# Designing a minibinder against a bacterial DUF2004 protein

The target is a bacterial protein containing DUF2004, a domain of unknown function, and the sequence used may cover just one domain of it. The binding site spans strands, a helical flank and an acidic loop.

Target sequence: MAKYGVILKLSYKGKAIEEADVPIIVDALDLEEVLRTLEEDREIQIELEDFASQNYGELEFDAWKPIKIFQFILTEDGDIDEDNEPNVVWEV

Starting binder, 92 residues: EEEEEEEERRRRRGRGFAFFYGNRTFAFFLFISLKRKFRRFLRFIRNNDDEEDEEEIEELIKQLKRAANLIGEVLGDDEEFRRFVRLFYRVV

Here is the predicted structure of the unmutated complex.
């Protein structure tokens, strides 16, 4: 099981909202599973809404999409290794 | 000579925390990870009544404090992060 950092771009009525990106962490076996999770998992939407309400206030948005995905390097304990640069594995 | 050392300090200062998208994006990833670790910590102490785990609990607290301090160098002005830190220090 690996950890992926996903940057989601928020949009409203088909327009991307500048400076309103949302970072989330997805645990998955590979990139294919990450992309599937982003399409199907209700908990992703909850995480996104929580981040946006906490960091962007009363921002109106009606859609989101991934724009960049990183694969983190993990410590032996399974935590993100903050001393090692993550790899970009997907980008629009 | 002195100029060269200062450049090395600047590079080291940002190396272990700043990756792609600058310090703030990765600080948010680390903050998400810290919140998950703190939830695991709370479950651990809720289920642990024995004295023999005091050293383990103290070590976990040290790790959480270190992570919070590192993240705070970048997210010290973030409202959600400041609320997390207040809750964290109330508990520990």
């Amino acid at each position: 099981m690996a950890k992926y950092g996903v940057i989601l771009k928020l949009s409203y009525k088909g327009k991307a909202i500048e400076e309103a990106d949302v970072p989330i962490i997805v645990d998955a076996l590979d990139l294919e599973e990450v992309l599937r999770t982003l399409e199907e998992d209700r908990e992703i939407q909850i995480e996104l809404e929580d981040f946006a309400s906490q960091n962007y206030g009363e921002l109106e948005f009606d859609a989101w999409k991934p724009i960049k995905i990183f694969q983190f390097i993990l410590t032996e304990d399974g935590d993100i290794d903050e001393d090692n640069e993550p790899n970009v594995v997907w980008e629009v | 000579e002195e100029e060269e050392e200062e450049e090395e300090r600047r590079r080291r200062r940002g190396r272990g925390f700043a990756f792609f998208y600058g310090n703030r994006t990765f600080a948010f990833f680390l903050f998400i990870s810290l919140k998950r670790k703190f939830r695991r910590f709370l479950r651990f102490i809720r289920n642990n009544d024995d004295e023999e785990d005091e050293e383990e609990i103290e070590e976990l607290i040290k790790q959480l404090k270190r992570a919070a301090n590192l993240i705070g160098e970048v997210l010290g002005d973030d409202e959600e992060f400041r609320r997390f830190v207040r809750l964290f220090y109330r508990v520990v």

On the target, the strands supply G5 to I7, P23 to I25, K68 and F70. The helical flank includes E47, F51, Q54 and N55, and the loop residues include F72 and most of D77 to P86.

Every structure here, and every gain, loss or tie, is a computed estimate rather than a measurement. All substitutions are in the binder, and each variant is built on and compared with the running best, initially the starting design.

## 1. Binder positions 19, 20, 28 and 36

Q: What do F19L, F20M, F28W and R36A do together?

A: The predicted effect is negative, and the binder cannot be placed reliably. Its loop residues F19 and F20 originally rest against target E85. In helix 2, F28 touches target P23, F51 and N55, while R36 pairs with target E47 and hydrogen-bonds to the target's I25 backbone. Alanine can do neither of arginine's jobs, though any of the substitutions could contribute.

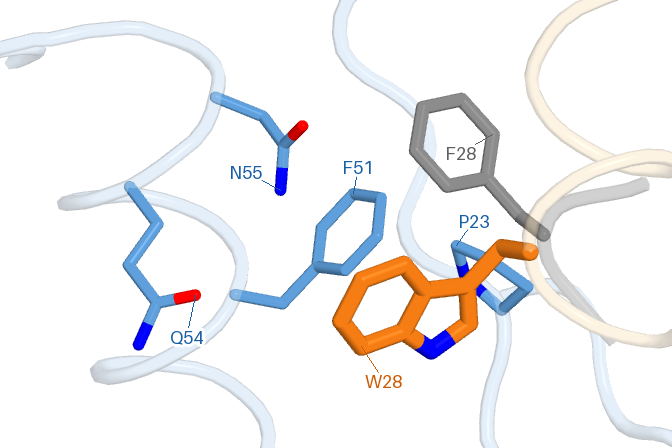
F28W near target P23, F51, Q54 and N55, with the old side chain gray, the new one orange and target residues blue. Throughout, dashed lines are the polar contacts of just the one model drawn; the text counts only contacts that most of the models share.

## 2. Binder positions 28, 30, 40 and 80

Q: How does a variant with F28L, L30S, R40E and E80Y fare?

A: It scores below the running best, with no trustworthy pose. Serine gives up the hydrophobic bulk that L30 lays against target I80 and E82, and R40E replaces a salt bridge to target D79 with a like charge. Either could hurt, but neither is separated from shrinking F28 or replacing binder E80, which only grazes target Q54 and N55.

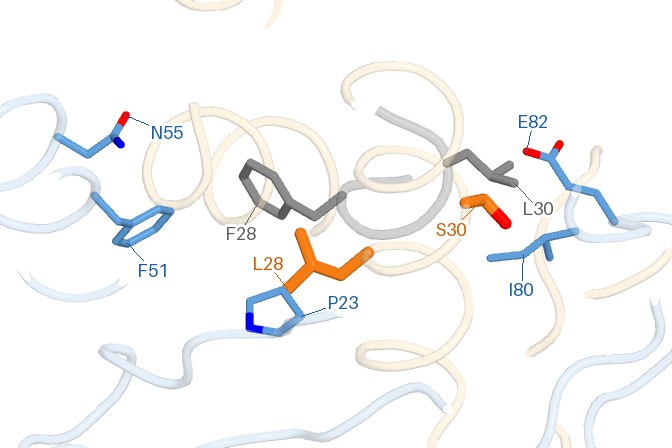
F28L and L30S with target P23, F51, N55, I80 and E82.

## 3. Binder positions 19, 20, 25 and 26

Q: What follows from F19L, F20L, T25V and F26V?

A: The predicted effect is negative, and the docking becomes uncertain. The replaced rings include those beside target E85 and that of F26, which lies against target F70 and P86. Binder T25 only brushes target I7. Lost packing surface is a plausible cause, but it cannot be assigned to one position.

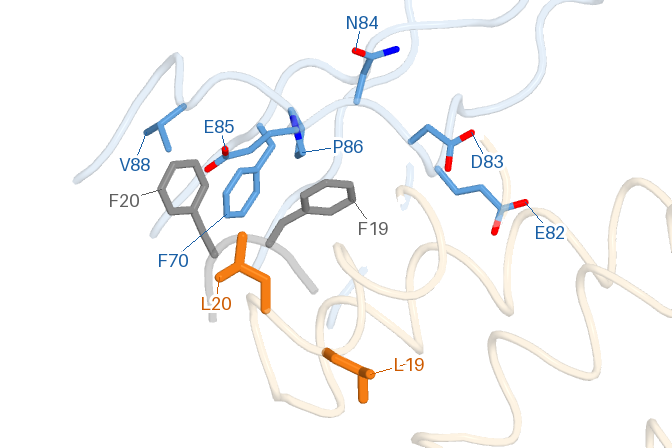
F20L and F19L, overlaid on the earlier pose, near target F70 and E82 to P86.

## 4. Binder position 20

Q: What does F20Y do alone?

A: It scores about level with the running best, which stays in place. Phenylalanine touches target E85, whereas tyrosine finds no lasting partner. A hydrogen bond from binder R83 to target Q54 also disappears, so neither contact seems essential.

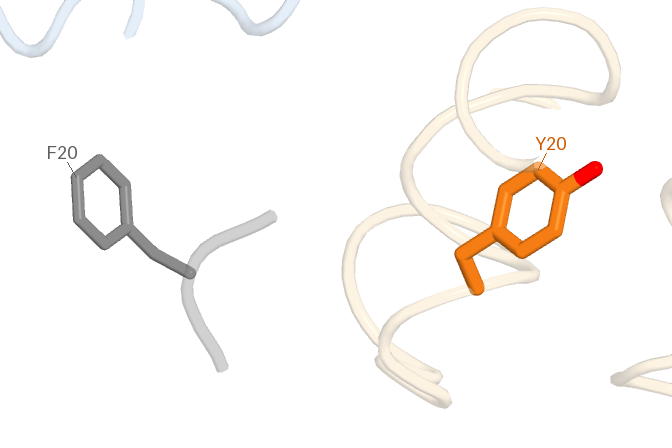
F20Y, with the old binder overlaid on the new pose and no target residue close enough to draw.

## 5. Binder position 29

Q: What happens with F29V?

A: The variant scores below the running best and has no dependable pose. From helix 2, F29 reaches a hydrophobic patch formed by target G5, I7, P23, F70 and F72. Short, branched valine probably cannot reach far enough to fill it.

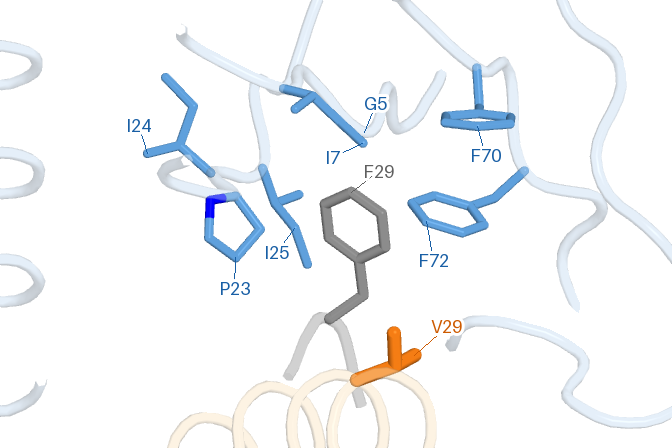
F29V, overlaid on the earlier pose, among target G5, I7, P23, F70 and F72.

## 6. Binder positions 18, 20 and 53

Q: How do A18P, F20L and D53S perform as a set?

A: Their predicted effect is negative, leaving the binder's position unresolved. Neither A18 in the loop nor D53 in helix 3 holds a consistent contact beforehand, and F20 touches only target E85. The contacts do not explain this result.

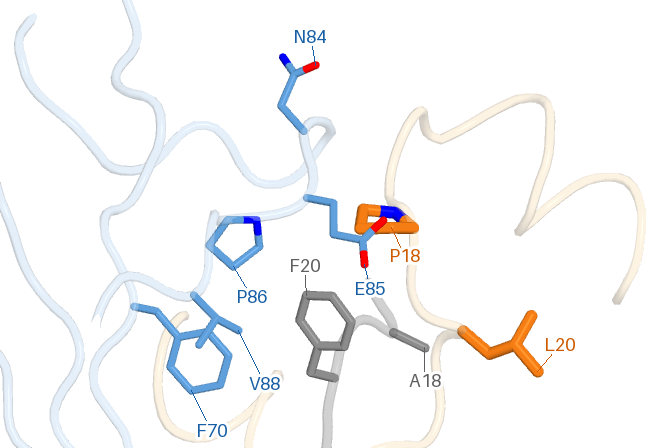
F20L and A18P, overlaid on the earlier pose, near target F70, N84, E85 and P86.

## 7. Binder positions 37, 66, 78 and 83

Q: What comes of K37P, R66Y, D78N and R83Y?

A: This variant scores far below the running best, and no convincing complex emerges. The substitutions remove salt bridges from binder K37 to target D79 and from binder R66 to target E82. They also replace R83, which hydrogen-bonds to target Q54, and D78, which skims target N55. Less positive charge facing the acidic loop could matter, as could a proline disrupting helix 2.

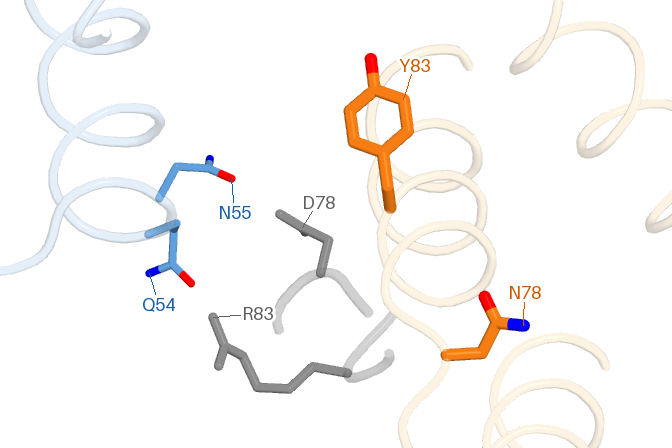
R83Y and D78N, overlaid on the earlier pose, beside target Q54 and N55.

## 8. Binder positions 19, 29, 32 and 37

Q: Where do F19L, F29W, I32M and K37N leave the design?

A: The predicted effect is strongly negative, with no reliable placement. Tryptophan may be too large for the patch F29 occupies, and asparagine cannot keep K37's salt bridge to target D79. The contacts of I32 with target I25 and F19 with target E85 are also at stake, so the cause stays open.

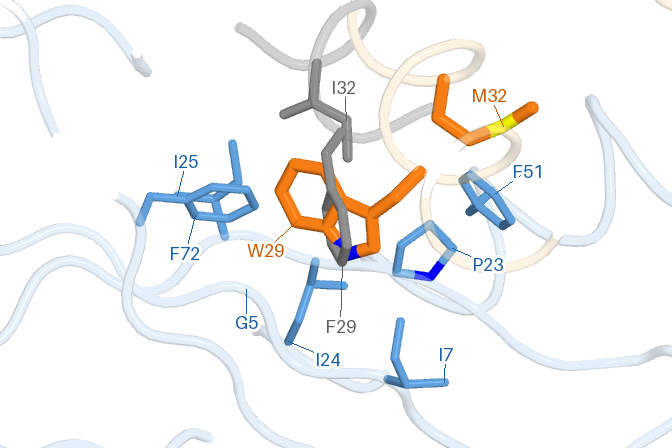
F29W and I32M with target G5, I7, P23, I25, F51 and F72.

## 9. Binder positions 29, 37 and 80

Q: What is the result of F29Y, K37Y and E80L?

A: The combination scores below the running best, and its pose is uncertain. F29Y brings a hydroxyl to the hydrophobic patch, K37Y removes the charge facing target D79, and E80L alters a marginal contact with target Q54 and N55. The first two look likelier causes, though none is isolated here.

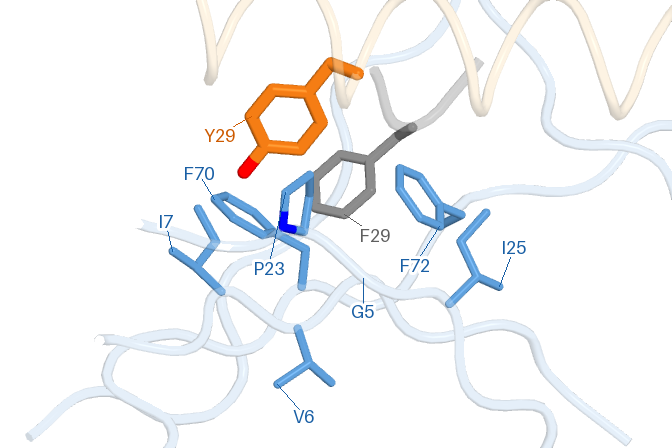
F29Y, overlaid on the earlier pose, near target G5, I7, P23, F70 and F72.

## 10. Binder position 36

Q: How does R36L fare by itself?

A: Its predicted effect is negative, and the model cannot settle on a pose. Arginine lies along target I25, hydrogen-bonds to that residue's backbone and forms a salt bridge with target E47. Leucine offers only packing. The polar contacts apparently outweigh any repulsion from nearby target K3, which also fits the variant containing R36A.

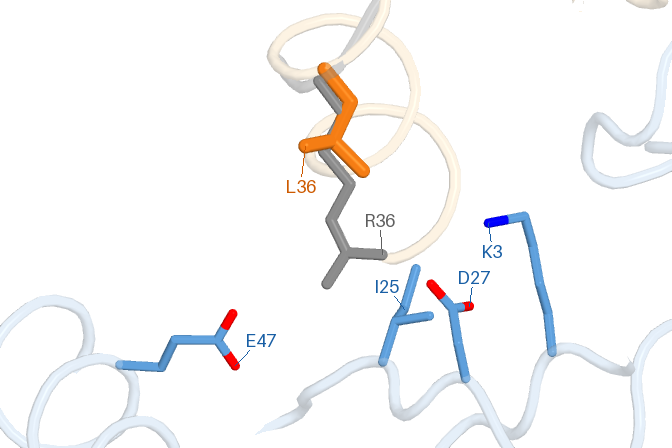
R36L, overlaid on the earlier pose, with target K3, I25, D27 and E47.

## 11. Binder position 18

Q: What does A18P do alone?

A: It scores above the running best and takes its place. Alanine has no regular partner, but proline rests against target D83. Binder F29 adds contact with target V6, while F20 leaves target E85 and L30 leaves target E82. Proline may stiffen the loop in a useful shape. The decline in variant 6 therefore seems to involve F20L, D53S or the combination.

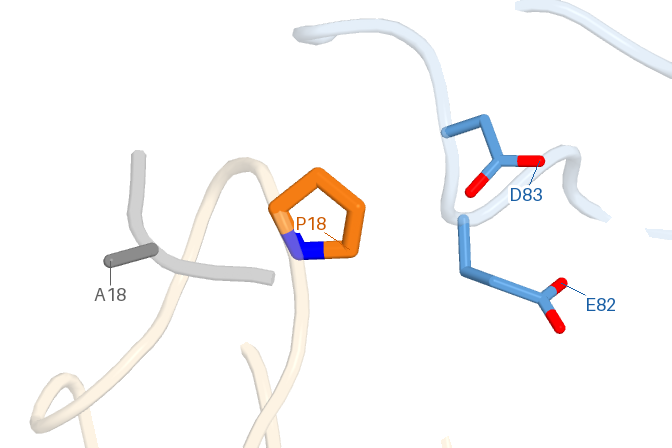
A18P near target E82 and D83, with the old binder overlaid on the new pose.

## 12. Binder positions 25, 29, 33 and 63

Q: What happens when T25E, F29L, S33D and Q63K are added?

A: The predicted effect is positive, and all are carried forward. Binder E25 lies against target I7 and F70, and D33 against target I25 and I80, where threonine and serine make only glancing contacts. L29 keeps phenylalanine's partners except target V6. K63, like the glutamine it replaces, has no stable contact.

Elsewhere, binder P18 leaves target D83, while F19 gains target F72 and I80 and a backbone hydrogen bond with target E82. Helix 2 may sit more snugly, but no single substitution can be credited.

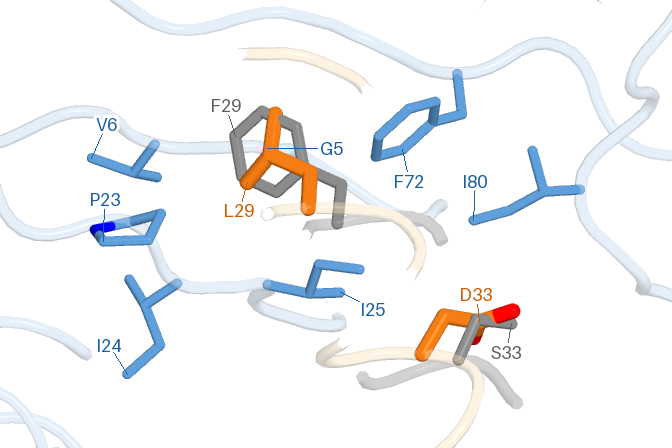
F29L and S33D with target G5, V6, P23, I24, I25, F72 and I80.

## 13. Binder position 37

Q: How does K37Y perform alone?

A: It scores far below the running best, without a credible pose. Lysine is only lightly in contact with target D79 at this stage, so the contacts hardly explain so large a drop. Attraction to the acidic loop may matter even without a close pairing, which fits the declines in every variant that replaces K37.

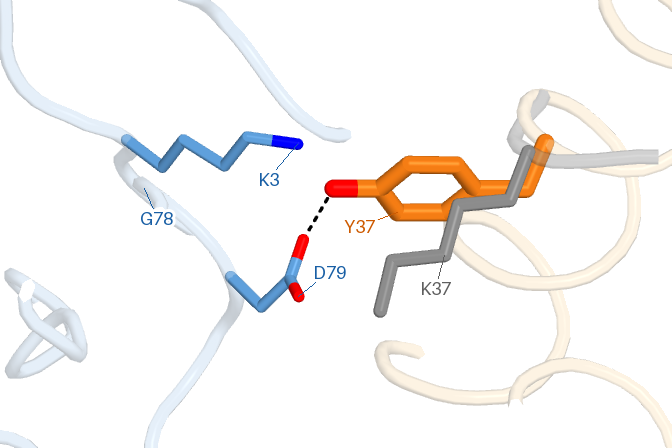
K37Y near target K3, G78 and D79.

## 14. Binder positions 20, 33 and 66

Q: What do F20Y, D33R and R66H do together?

A: The predicted effect is strongly negative, and the binder has no clear placement. D33R puts a long, positive side chain where aspartate fits against target I25 and I80, not far from target K3. R66H probably forfeits the salt bridge to target E82, which F20 also touches. F20Y is neutral in variant 4, so suspicion falls on the other two, although the background differs.

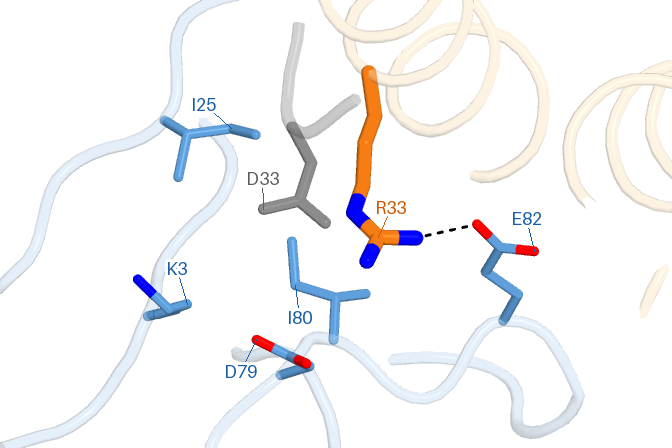
D33R among target K3, I25, D79, I80 and E82.

## 15. Binder position 29

Q: What is the effect of L29Y?

A: The variant scores far below the running best, with no pose that can be trusted. Leucine nestles among target G5, I7, P23, I24, F70 and F72. Since phenylalanine also fits this patch, a ring alone is unlikely to be the problem. Tyrosine's hydroxyl probably adds unwanted length and polarity.

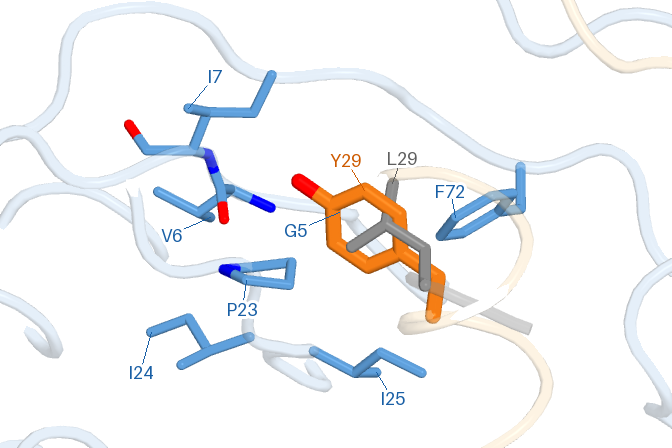
L29Y with target G5, V6, I7, P23, I24, I25 and F72.

## 16. Binder position 20

Q: What does F20V do?

A: Its predicted effect is positive, making this the running best. Phenylalanine leans on target E82, whereas valine keeps no regular contact. Salt bridges appear elsewhere, from binder D33 to target K3 and from binder K63 to target D77 and D79. The benefit seems indirect, perhaps because a smaller loop residue lets the binder settle differently.

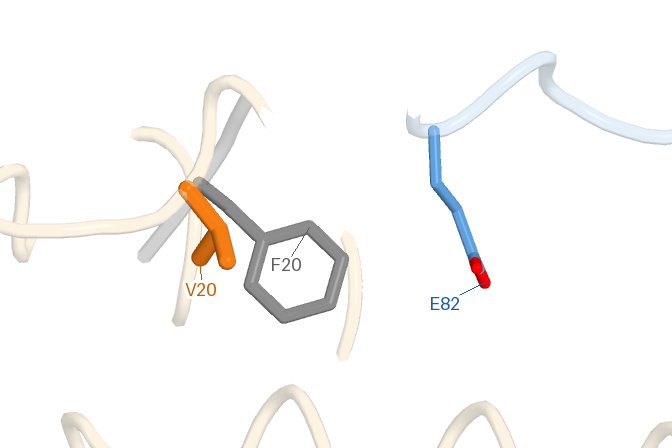
F20V beside target E82.

## 17. Binder positions 19, 20 and 28

Q: What follows from F19P, V20L and F28E?

A: The variant scores above the running best and replaces it. Proline gives up F19's contacts with target F72, E82 and N84 to P86, including the backbone hydrogen bond. L20 just brushes target E82, and E28 touches target P23 as phenylalanine does.

Binder Y21 now lies against target D83 and N84 and hydrogen-bonds to the D83 backbone. Binder F26 loses target F70, D33 loses its bridge to target K3, and E25 is no longer near the like charge of target D21. A reshaped loop may explain the gain, but the substitutions are not tested separately.

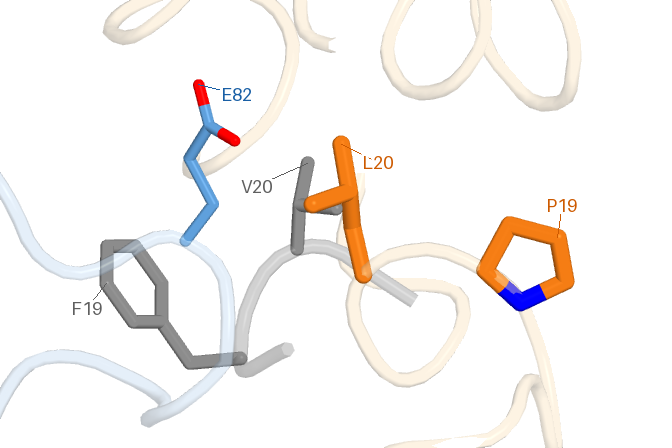
F19P and V20L near target E82, with the old binder overlaid on the new pose.

## The overall best design

Variant 17 is the overall best. It scores far above the start, and its interface is predicted with confidence. It carries A18P, F19P, F20L, T25E, F28E, F29L, S33D and Q63K.

Final binder: EEEEEEEERRRRRGRGFPPLYGNREFAELLFIDLKRKFRRFLRFIRNNDDEEDEEEIEELIKKLKRAANLIGEVLGDDEEFRRFVRLFYRVV

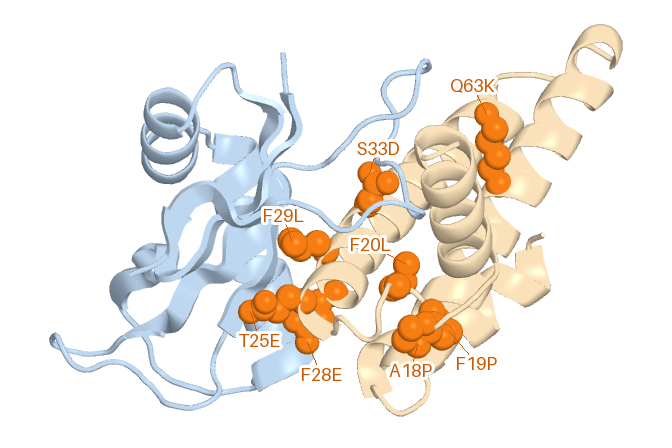
The final complex, with the target pale blue, the binder pale orange and side chains that differ from the start as orange spheres.

## What this target wants from a binder

The predictions favor a helix laid across the target's strands, with a medium-sized hydrophobic residue at binder position 29 filling the patch around target I7, P23, F70 and F72. Leucine and phenylalanine fit, while valine and tyrosine score poorly. In the final model, binder F26, L30 and I32 extend the packing toward target P86, I80 and F51, respectively.

Around this core, the predictions favor complementary charges. Binder R36 pairs with target E47 and bonds to the target's I25 backbone, while binder K37 and R66 meet the acidic loop at D79, E82 and D83. Binder E25 pairs with target K68 and D33 fits against target I25 and I80, though these arrive as part of a group.

In the binder's loop, the predictions favor proline at 18 and need no ring at 19 or 20, with Y21 and N23 hydrogen-bonding to target D83 and E85. The changes to avoid are stripping the positive charge from binder positions 36, 37 or, less certainly, 66, and putting a very short, oversized or polar side chain at 29.